Side-chain substitutions in a nanobody modelled against a Mut7-C RNAse domain

The target was a Mut7-C RNAse domain-containing protein from Bacteria candidate phyla.

Target sequence: MPNRKRSPAFVADAMLGKLTRWLRLLGAKVFFSESKNDDDAIKQAVKEKAVLLTRNEALAQKAGDYAKTVLFKTNDSFEQLRIVMRKFGLKANGAQSFALCPKCGGKIKRIVKAKVESRVFPRVFEQQRLFWACGKCKQIYWKGSHFKKITKKLEAIKRNASNRKTK

Starting nanobody, numbered sequentially: QVQLQESGGGLVQAGGSLRLSCTYSGQTSNINELGWFRQAPGKERETVATITVDKGKPQYADAVKGRFTISRDNAKDTVYLEMNSLKPEDTAVYYCASLSRGGLDLGSINWGQGTQVTVSS

Modelled complex:
């Protein structure tokens, strides 16, 4: 098998909307379940061989041996993201990053700046040089000036946990 | 996500006035700028007016300067477009939009469904 590690797909329940968007931006495939029926989320996790993400302890217990499950004790989506990144080796600047639309999970690609002039605010068009578009939902994205700093902060927290052994 | 709902469109005679409203909700703390855009039949969507959230600084397309006013009511989470001295060429679907900076400082735009403005001669 290849030595390179890839993240699994995920199933996220309706309470994990922010986490879903962030995982997609980091290149993870996430099936977002809008169903209130616990069995639907479990069935999808089994079908897709995906990890079930939830804050619902009863759902996690019911999933049992059917699907690998992560139960969050916190409702802080940034902390949830760090947990998933650590457990599954996701990286903010990895090869799969910025490939999936945070909104819909479709593929995003670079788009020529001239083609977005009518689709963004004039100030954004003047200030930004690089744009991405989702082929599915047509959403336009660009990276803010703090994008690199924030993604480094996510990676630094992971490295800080490793550095605790040096004491 | 930000949700946007336009209202106030309709039929008006040339020289008349109309006020559009757009109520925004959801993750509104991430909104940096609000705007009105329009799309006439067979044409591309174009900017009409924008307003920054922090300073309330408006910007207008040349075709509407002096006739249209964008404003914002923070207490009602509503942005307005007051349209005066309307011309038949102002006929279009008008869209409200929000410019947001979400998690990881990713910029994106949310669009309303649009409201029709028809200016008869």
């Amino acid at each position: 098998m290849p030595n390179r590690k890839r993240s699994p797909a995920f199933v996220a329940d309706a309470m994990l909307g922010k986490l879903t968007r962030w995982l997609r931006l980091l290149g993870a495939k996430v099936f977002f379940s809008e169903s209130k029926n616990d069995d639907d989320a479990i069935k999808q996790a089994v079908k897709e061989k995906a990890v079930l993400l939830t804050r619902n302890e009863a759902l996690a217990q019911k999933a049992g041996d059917y699907a690998k499950t992560v139960l969050f004790k916190t409702n802080d989506s940034f902390e949830q993201l760090r947990i998933v990144m650590r457990k599954f080796g996701l990286k903010a600047n990895g090869a799969q990053s910025f490939a999936l639309c945070p909104k819909c999970g479709g593929k995003i690609k670079r788009i020529v700046k001239a083609k977005v002039e009518s689709r963004v605010f004039p100030r954004v068009f003047e200030q930004q040089r690089l744009f991405w578009a989702c082929g599915k939902c047509k959403q336009i994205y660009w990276k803010g000036s703090h994008f690199k700093k924030i993604t480094k902060k996510l990676e630094a927290i992971k490295r800080n946990a490793s550095n605790r052994k040096t004491k | 996500q930000v949700q946007l709902q336009e209202s106030g469109g309709g039929l008006v005679q040339a020289g008349g006035s109309l006020r559009l409203s757009c109520t925004y909700s959801g993750q509104t703390s991430n909104i940096n700028e609000l705007g009105w855009f329009r799309q006439a039949p067979g044409k591309e969507r174009e900017t009409v007016a924008t307003i920054t959230v922090d300073k309330g600084k408006p910007q207008y397309a040349d075709a509407v300067k002096g006739r249209f006013t964008i404003s914002r009511d923070n207490a009602k989470d509503t942005v307005y477009l007051e349209m005066n001295s309307l011309k038949p060429e102002d006929t279009a679907v008008y869209y409200c939009a929000s410019l947001s900076r979400g998690g990881l400082d990713l910029g994106s735009i949310n669009w309303g469904q649009g409201t029709q403005v028809t200016v008869s001669s």

All structures and binding changes described here came from computational prediction rather than measurement.

The first mutant was L34R/I109P. In CDR1, Leu34 had grazed target Phe121; in CDR3, Ile109 had packed against target Val120, Phe121 and Trp142 and hydrogen-bonded through its backbone to Gln139. This binder was predicted to bind far more weakly than the starting design. No reliable pose emerged, perhaps because proline cannot donate a backbone hydrogen bond or because arginine fitted poorly beside a hydrophobic patch.

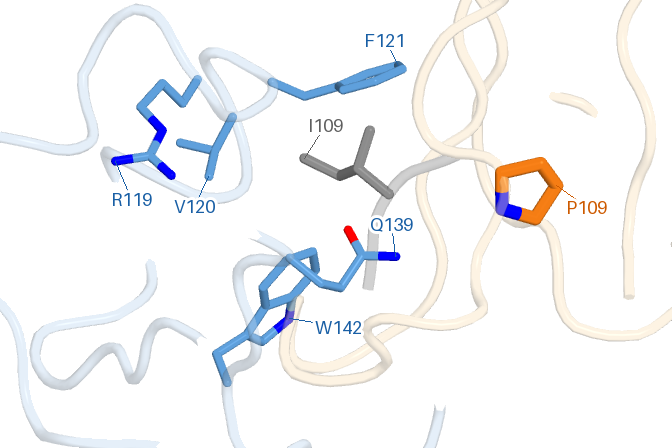
I109P overlaid on the earlier pose near target Val120, Phe121 and Gln139, with the old side chain gray, the new one orange and target residues blue. These views use one predicted model apiece and draw its polar contacts as dashes; a bond that most other predictions lack is treated as absent in the text.

L34I/G107Y revisited Leu34 and replaced CDR3 Gly107, whose backbone paired with that of target Trp142. The calculations indicated that this favored complex formation, and it became the best design so far. Tyr107 kept the pairing and added packing against Trp142 and Gly144, a plausible source of the gain, since Ile34 still only brushed Phe121.

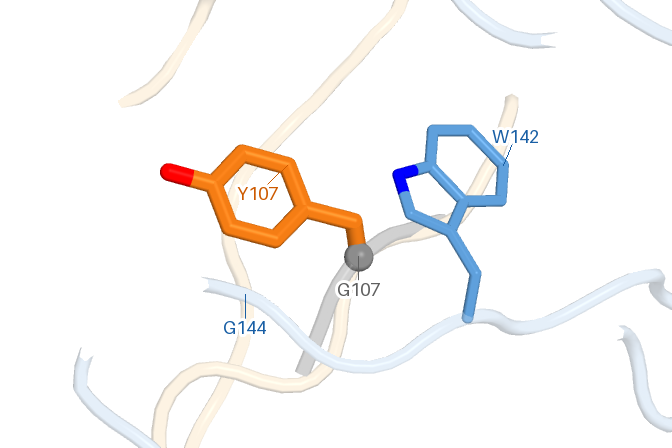
G107Y beside target Trp142 and Gly144.

D105T/Y107F altered that tyrosine and CDR3 Asp105, which had hydrogen-bonded to the target backbone from Gly144 to His146. Predicted affinity fell sharply. Thr105 merely skimmed target Trp22, and Phe107 retained its packing but lost the backbone bond to Trp142, suggesting that the loop had slipped out of register.

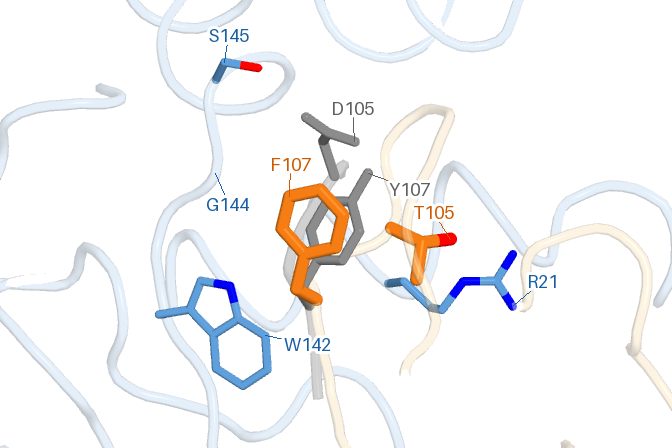
D105T/Y107F near target Trp142, Gly144 and Ser145, with the old binder overlaid on the new pose.

E33L/N110Y replaced CDR1 Glu33, which lay against target Phe121 and formed a salt bridge with Arg123, and CDR3 Asn110, which lightly touched Gln139. The mutant was expected to bind about as strongly as the best design so far and was not kept. Leu33 retained only the packing, while Tyr110 contacted Gln139 and hydrogen-bonded to Arg21, possibly offsetting the lost bridge.

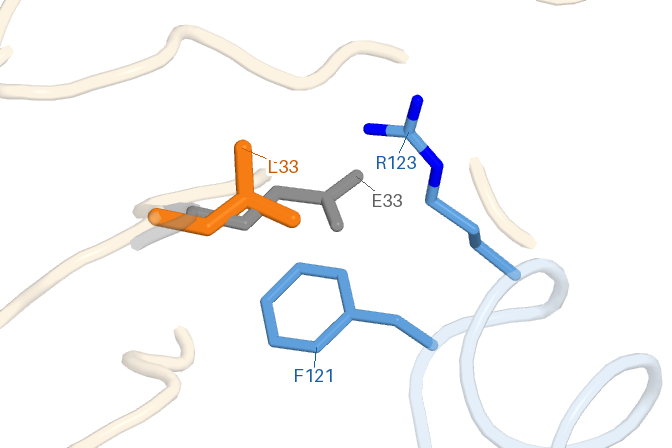
E33L beside target Phe121 and Arg123.

E33A/D105G removed the acids that engaged target Arg123 and the Gly144–His146 backbone. In the calculations, this disfavored complex formation. Ala33 still touched Phe121 and Gly105 still paired with Gly144, but the salt bridge and side-chain hydrogen bonds were gone, and their combined loss may have been responsible.

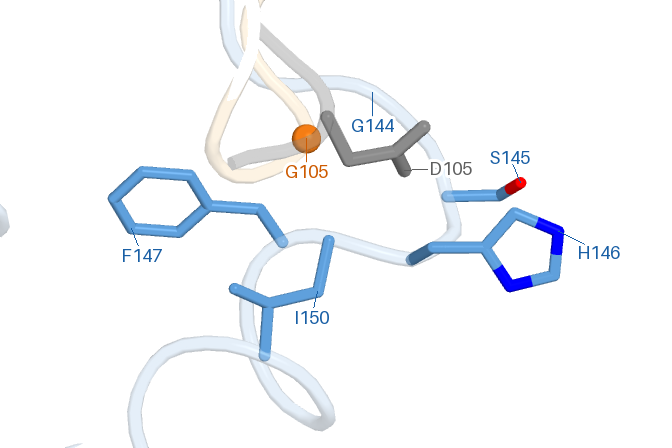
D105G beside target Gly144, Ser145 and His146.

E33F/A97M enlarged Glu33 and CDR3 Ala97, both of which rested on target Phe121. The substitutions greatly decreased modelled affinity. Both new residues contacted Phe121, but the position 33 salt bridge disappeared and binder Ile109 lost contact with the ring. Added bulk probably crowded an already well-covered site.

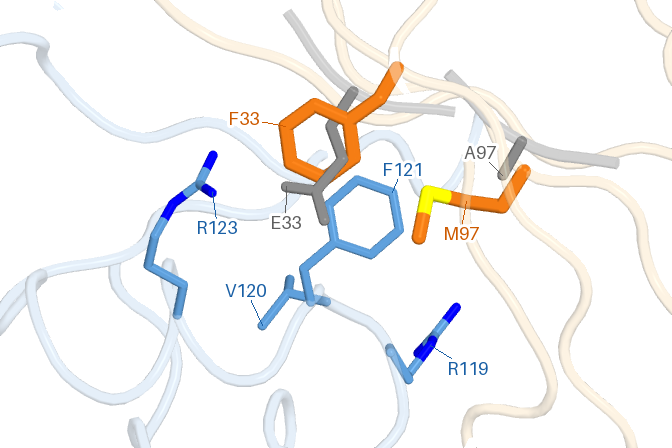
E33F/A97M around target Phe121 and Arg123.

L104G/L106M changed two CDR3 leucines: Leu104 had packed against target Leu25, Ile150 and Leu154, and Leu106 against Leu25, Phe98, Tyr141 and Lys143. This binder was predicted to bind much more weakly than the best design so far. Met106 preserved its contacts and added Phe147, whereas Gly104 hardly reached the target. Lost packing and greater flexibility at 104 offered a likely explanation.

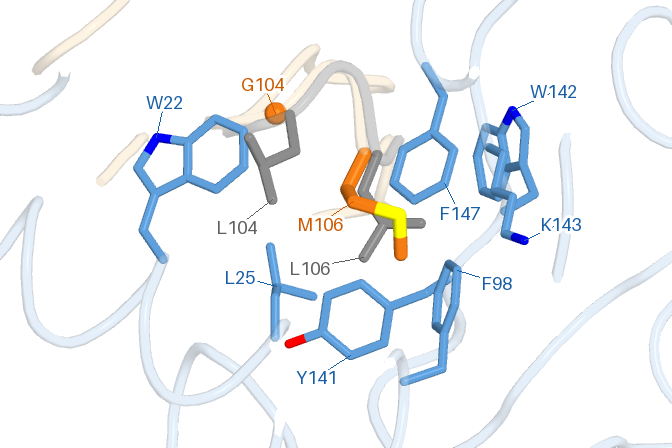
L104G/L106M near target Leu25, Phe98 and Phe147.

D105S/Y107F returned to the residues paired with target Gly144 and Trp142. The calculations indicated that it strongly disfavored complex formation. Both backbone pairings vanished, and Ser105 only grazed Arg21 and Trp22. The loop again appeared displaced, although Y107F accompanied both the serine and the earlier threonine, so their effects could not be separated.

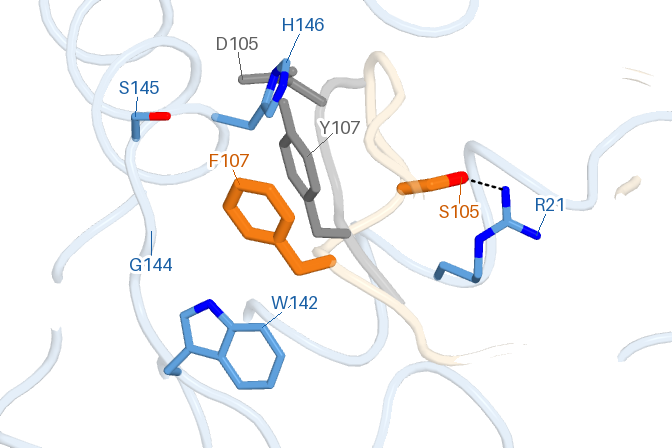
D105S/Y107F near target Trp142, Gly144 and His146, with the old binder overlaid on the new pose.

G35M/Y107R replaced CDR1 Gly35, at the fringe of target Phe121, and Tyr107, which covered Trp142 and Gly144. Predicted affinity dropped steeply. The complex could not be modelled with confidence, so contacts gave no explanation; methionine may have lacked room, or arginine may have suited this basic target poorly.

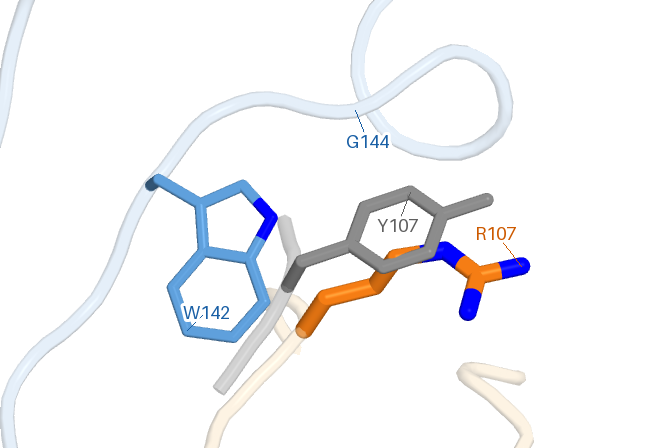
Y107R beside target Trp142 and Gly144.

L99E/G103L altered CDR3 Leu99, which packed against target Phe121, Val124 and Trp142, and Gly103, which brushed Trp22 and Leu25. This binder was predicted to bind more strongly than the best design so far, and succeeded it. Glu99 kept the packing and gained a salt bridge to Arg123, while Leu103 settled against the helix bearing Lys18, Arg21, Trp22 and Leu25. Either charge pairing or hydrophobic burial could have contributed.

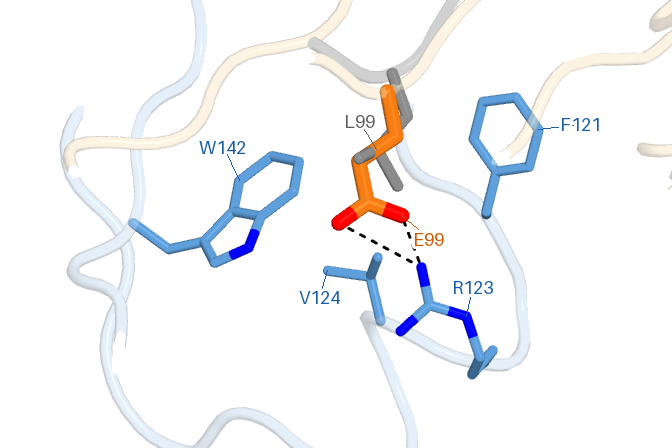
L99E near target Phe121, Arg123 and Trp142.

L104Q/Y107V replaced Leu104, now nestled among target Trp22, Leu25, Phe147, Ile150, Thr151 and Leu154, and Tyr107 on Trp142. The calculations found this roughly neutral toward complex formation, and it was not adopted. Gln104 kept most of the packing and hydrogen-bonded to Thr151, while Val107 maintained the backbone pairing with Trp142. That pairing seemed more important than an aromatic ring.

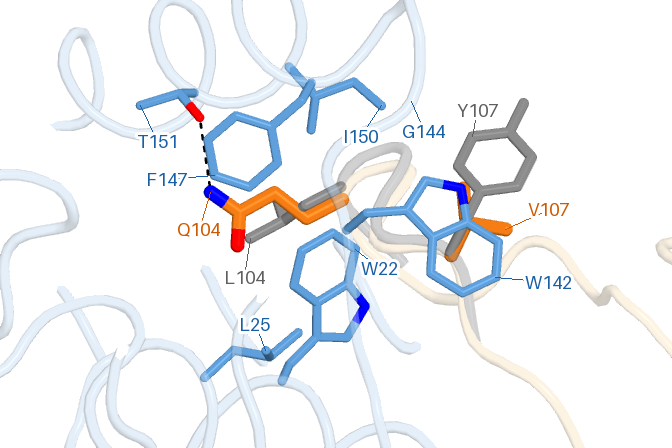
L104Q/Y107V near target Trp142, Phe147 and Thr151.

G102V/L104P changed CDR3 Gly102, which had no persistent target contact, and the same well-packed Leu104. The substitutions increased predicted affinity and were carried forward. Val102 packed against the target's Pro102 and Tyr141 and formed a backbone hydrogen bond to Arg21, while Pro104 lay against Trp22 and Phe78. Both residues restrict backbone motion and may have stiffened the loop in a suitable shape.

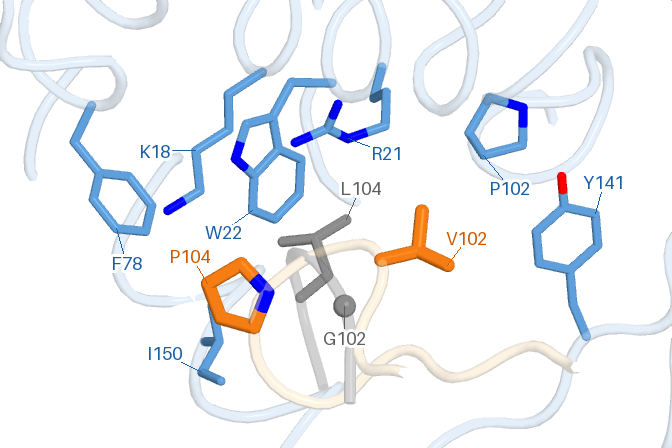
G102V/L104P near target Arg21, Trp22, Phe78, Pro102 and Tyr141.

I34L/P104L restored leucine in place of Ile34, at the edge of target Phe121, and Pro104, against Trp22 and Phe78. This binder was expected to bind more weakly than the best design so far. Leu34 remained peripheral, and Leu104 kept Phe78 but lost Trp22, consistent with proline fitting this version of the loop better.

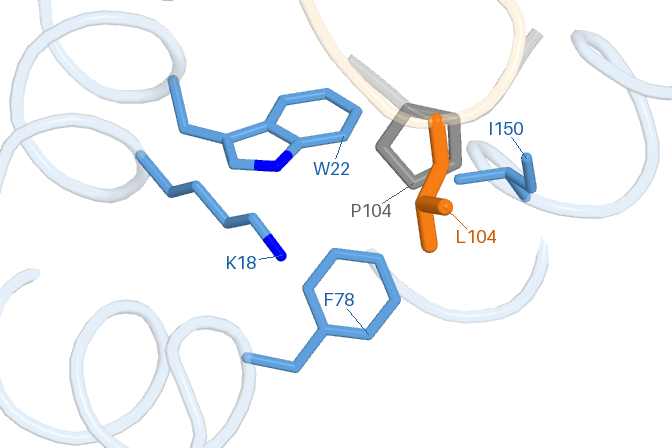
P104L near target Trp22 and Phe78.

V102T/P104L replaced the same proline together with Val102, which contacted target Arg21, Pro102 and Tyr141. The calculations indicated that this strongly disfavored complex formation. Thr102 made no lasting contact, although Leu104 packed extensively against Trp22, Leu25, Phe147, Ile150 and Leu154. That packing apparently could not make up for losing the valine and proline together.

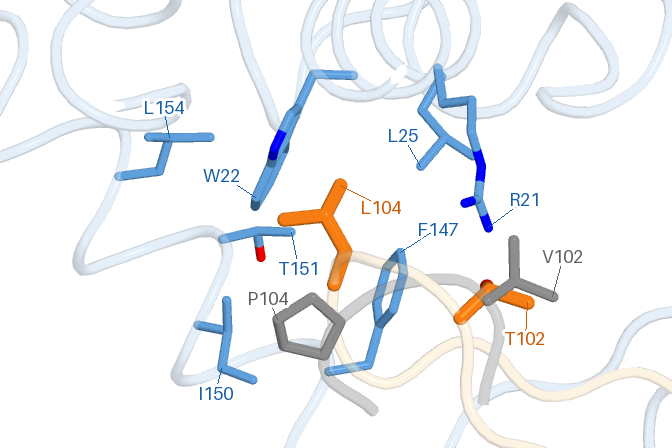
V102T/P104L near target Arg21, Trp22 and Phe147.

D105G/I109V shortened Asp105, now hydrogen-bonded to the target backbone from Gly144 to Phe147, and Ile109, which rested on Val120 and Phe121. Predicted affinity was essentially unaltered, and the mutant was not retained. Gly105 preserved the Gly144 pairing, while Val109 kept its packing and picked up Trp142 and a backbone bond to Gln139. The aspartate side chain thus appeared dispensable in this setting.

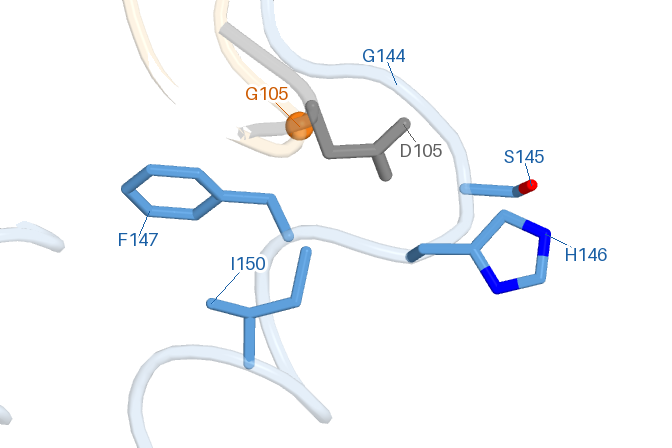
D105G beside target Gly144, His146 and Phe147.

The best design overall carried L34I/L99E/G102V/G103L/L104P/G107Y and was predicted, with a confidently modelled interface, to bind far more strongly than the starting nanobody.

Final sequence: QVQLQESGGGLVQAGGSLRLSCTYSGQTSNINEIGWFRQAPGKERETVATITVDKGKPQYADAVKGRFTISRDNAKDTVYLEMNSLKPEDTAVYYCASESRVLPDLYSINWGQGTQVTVSS

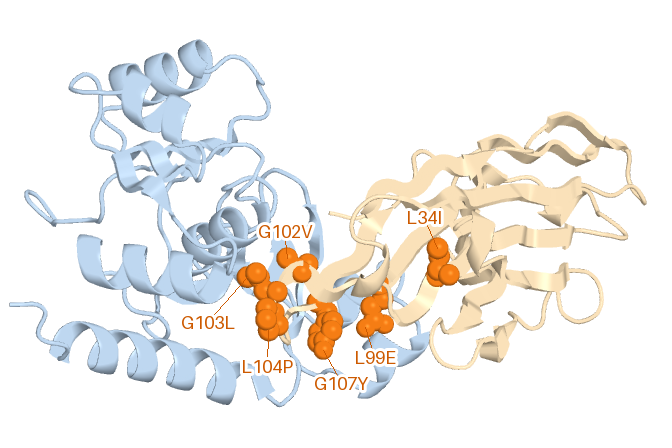
The final complex, with the target pale blue, the binder pale orange and side chains differing from the start shown as orange spheres.

Taken together, the predictions favored a CDR3 whose backbone at 105 and 107 paired with target Gly144 and Trp142. Aspartate or glycine at 105 and tyrosine or valine at 107 were compatible with this arrangement. They also favored nonpolar side chains across the target's Trp22, Leu25, Phe78, Phe98 and Tyr141 surface, supplied by binder Val102, Leu103, Pro104 and Leu106. Target Val120 and Phe121 were best accommodated by binder Phe37 and compact residues such as Ala97 and Ile109 or Val109, with acids at 33 and 99 facing target Arg123.

The predictions argued against added bulk around target Phe121, arginine at binder position 34 or 107, proline at 109, glycine at 104, and serine or threonine at 105 alongside Phe107. Once Val102 was present, they also disfavored returning Pro104 to leucine. Because every mutant carried two substitutions, these preferences for individual positions remained inferences.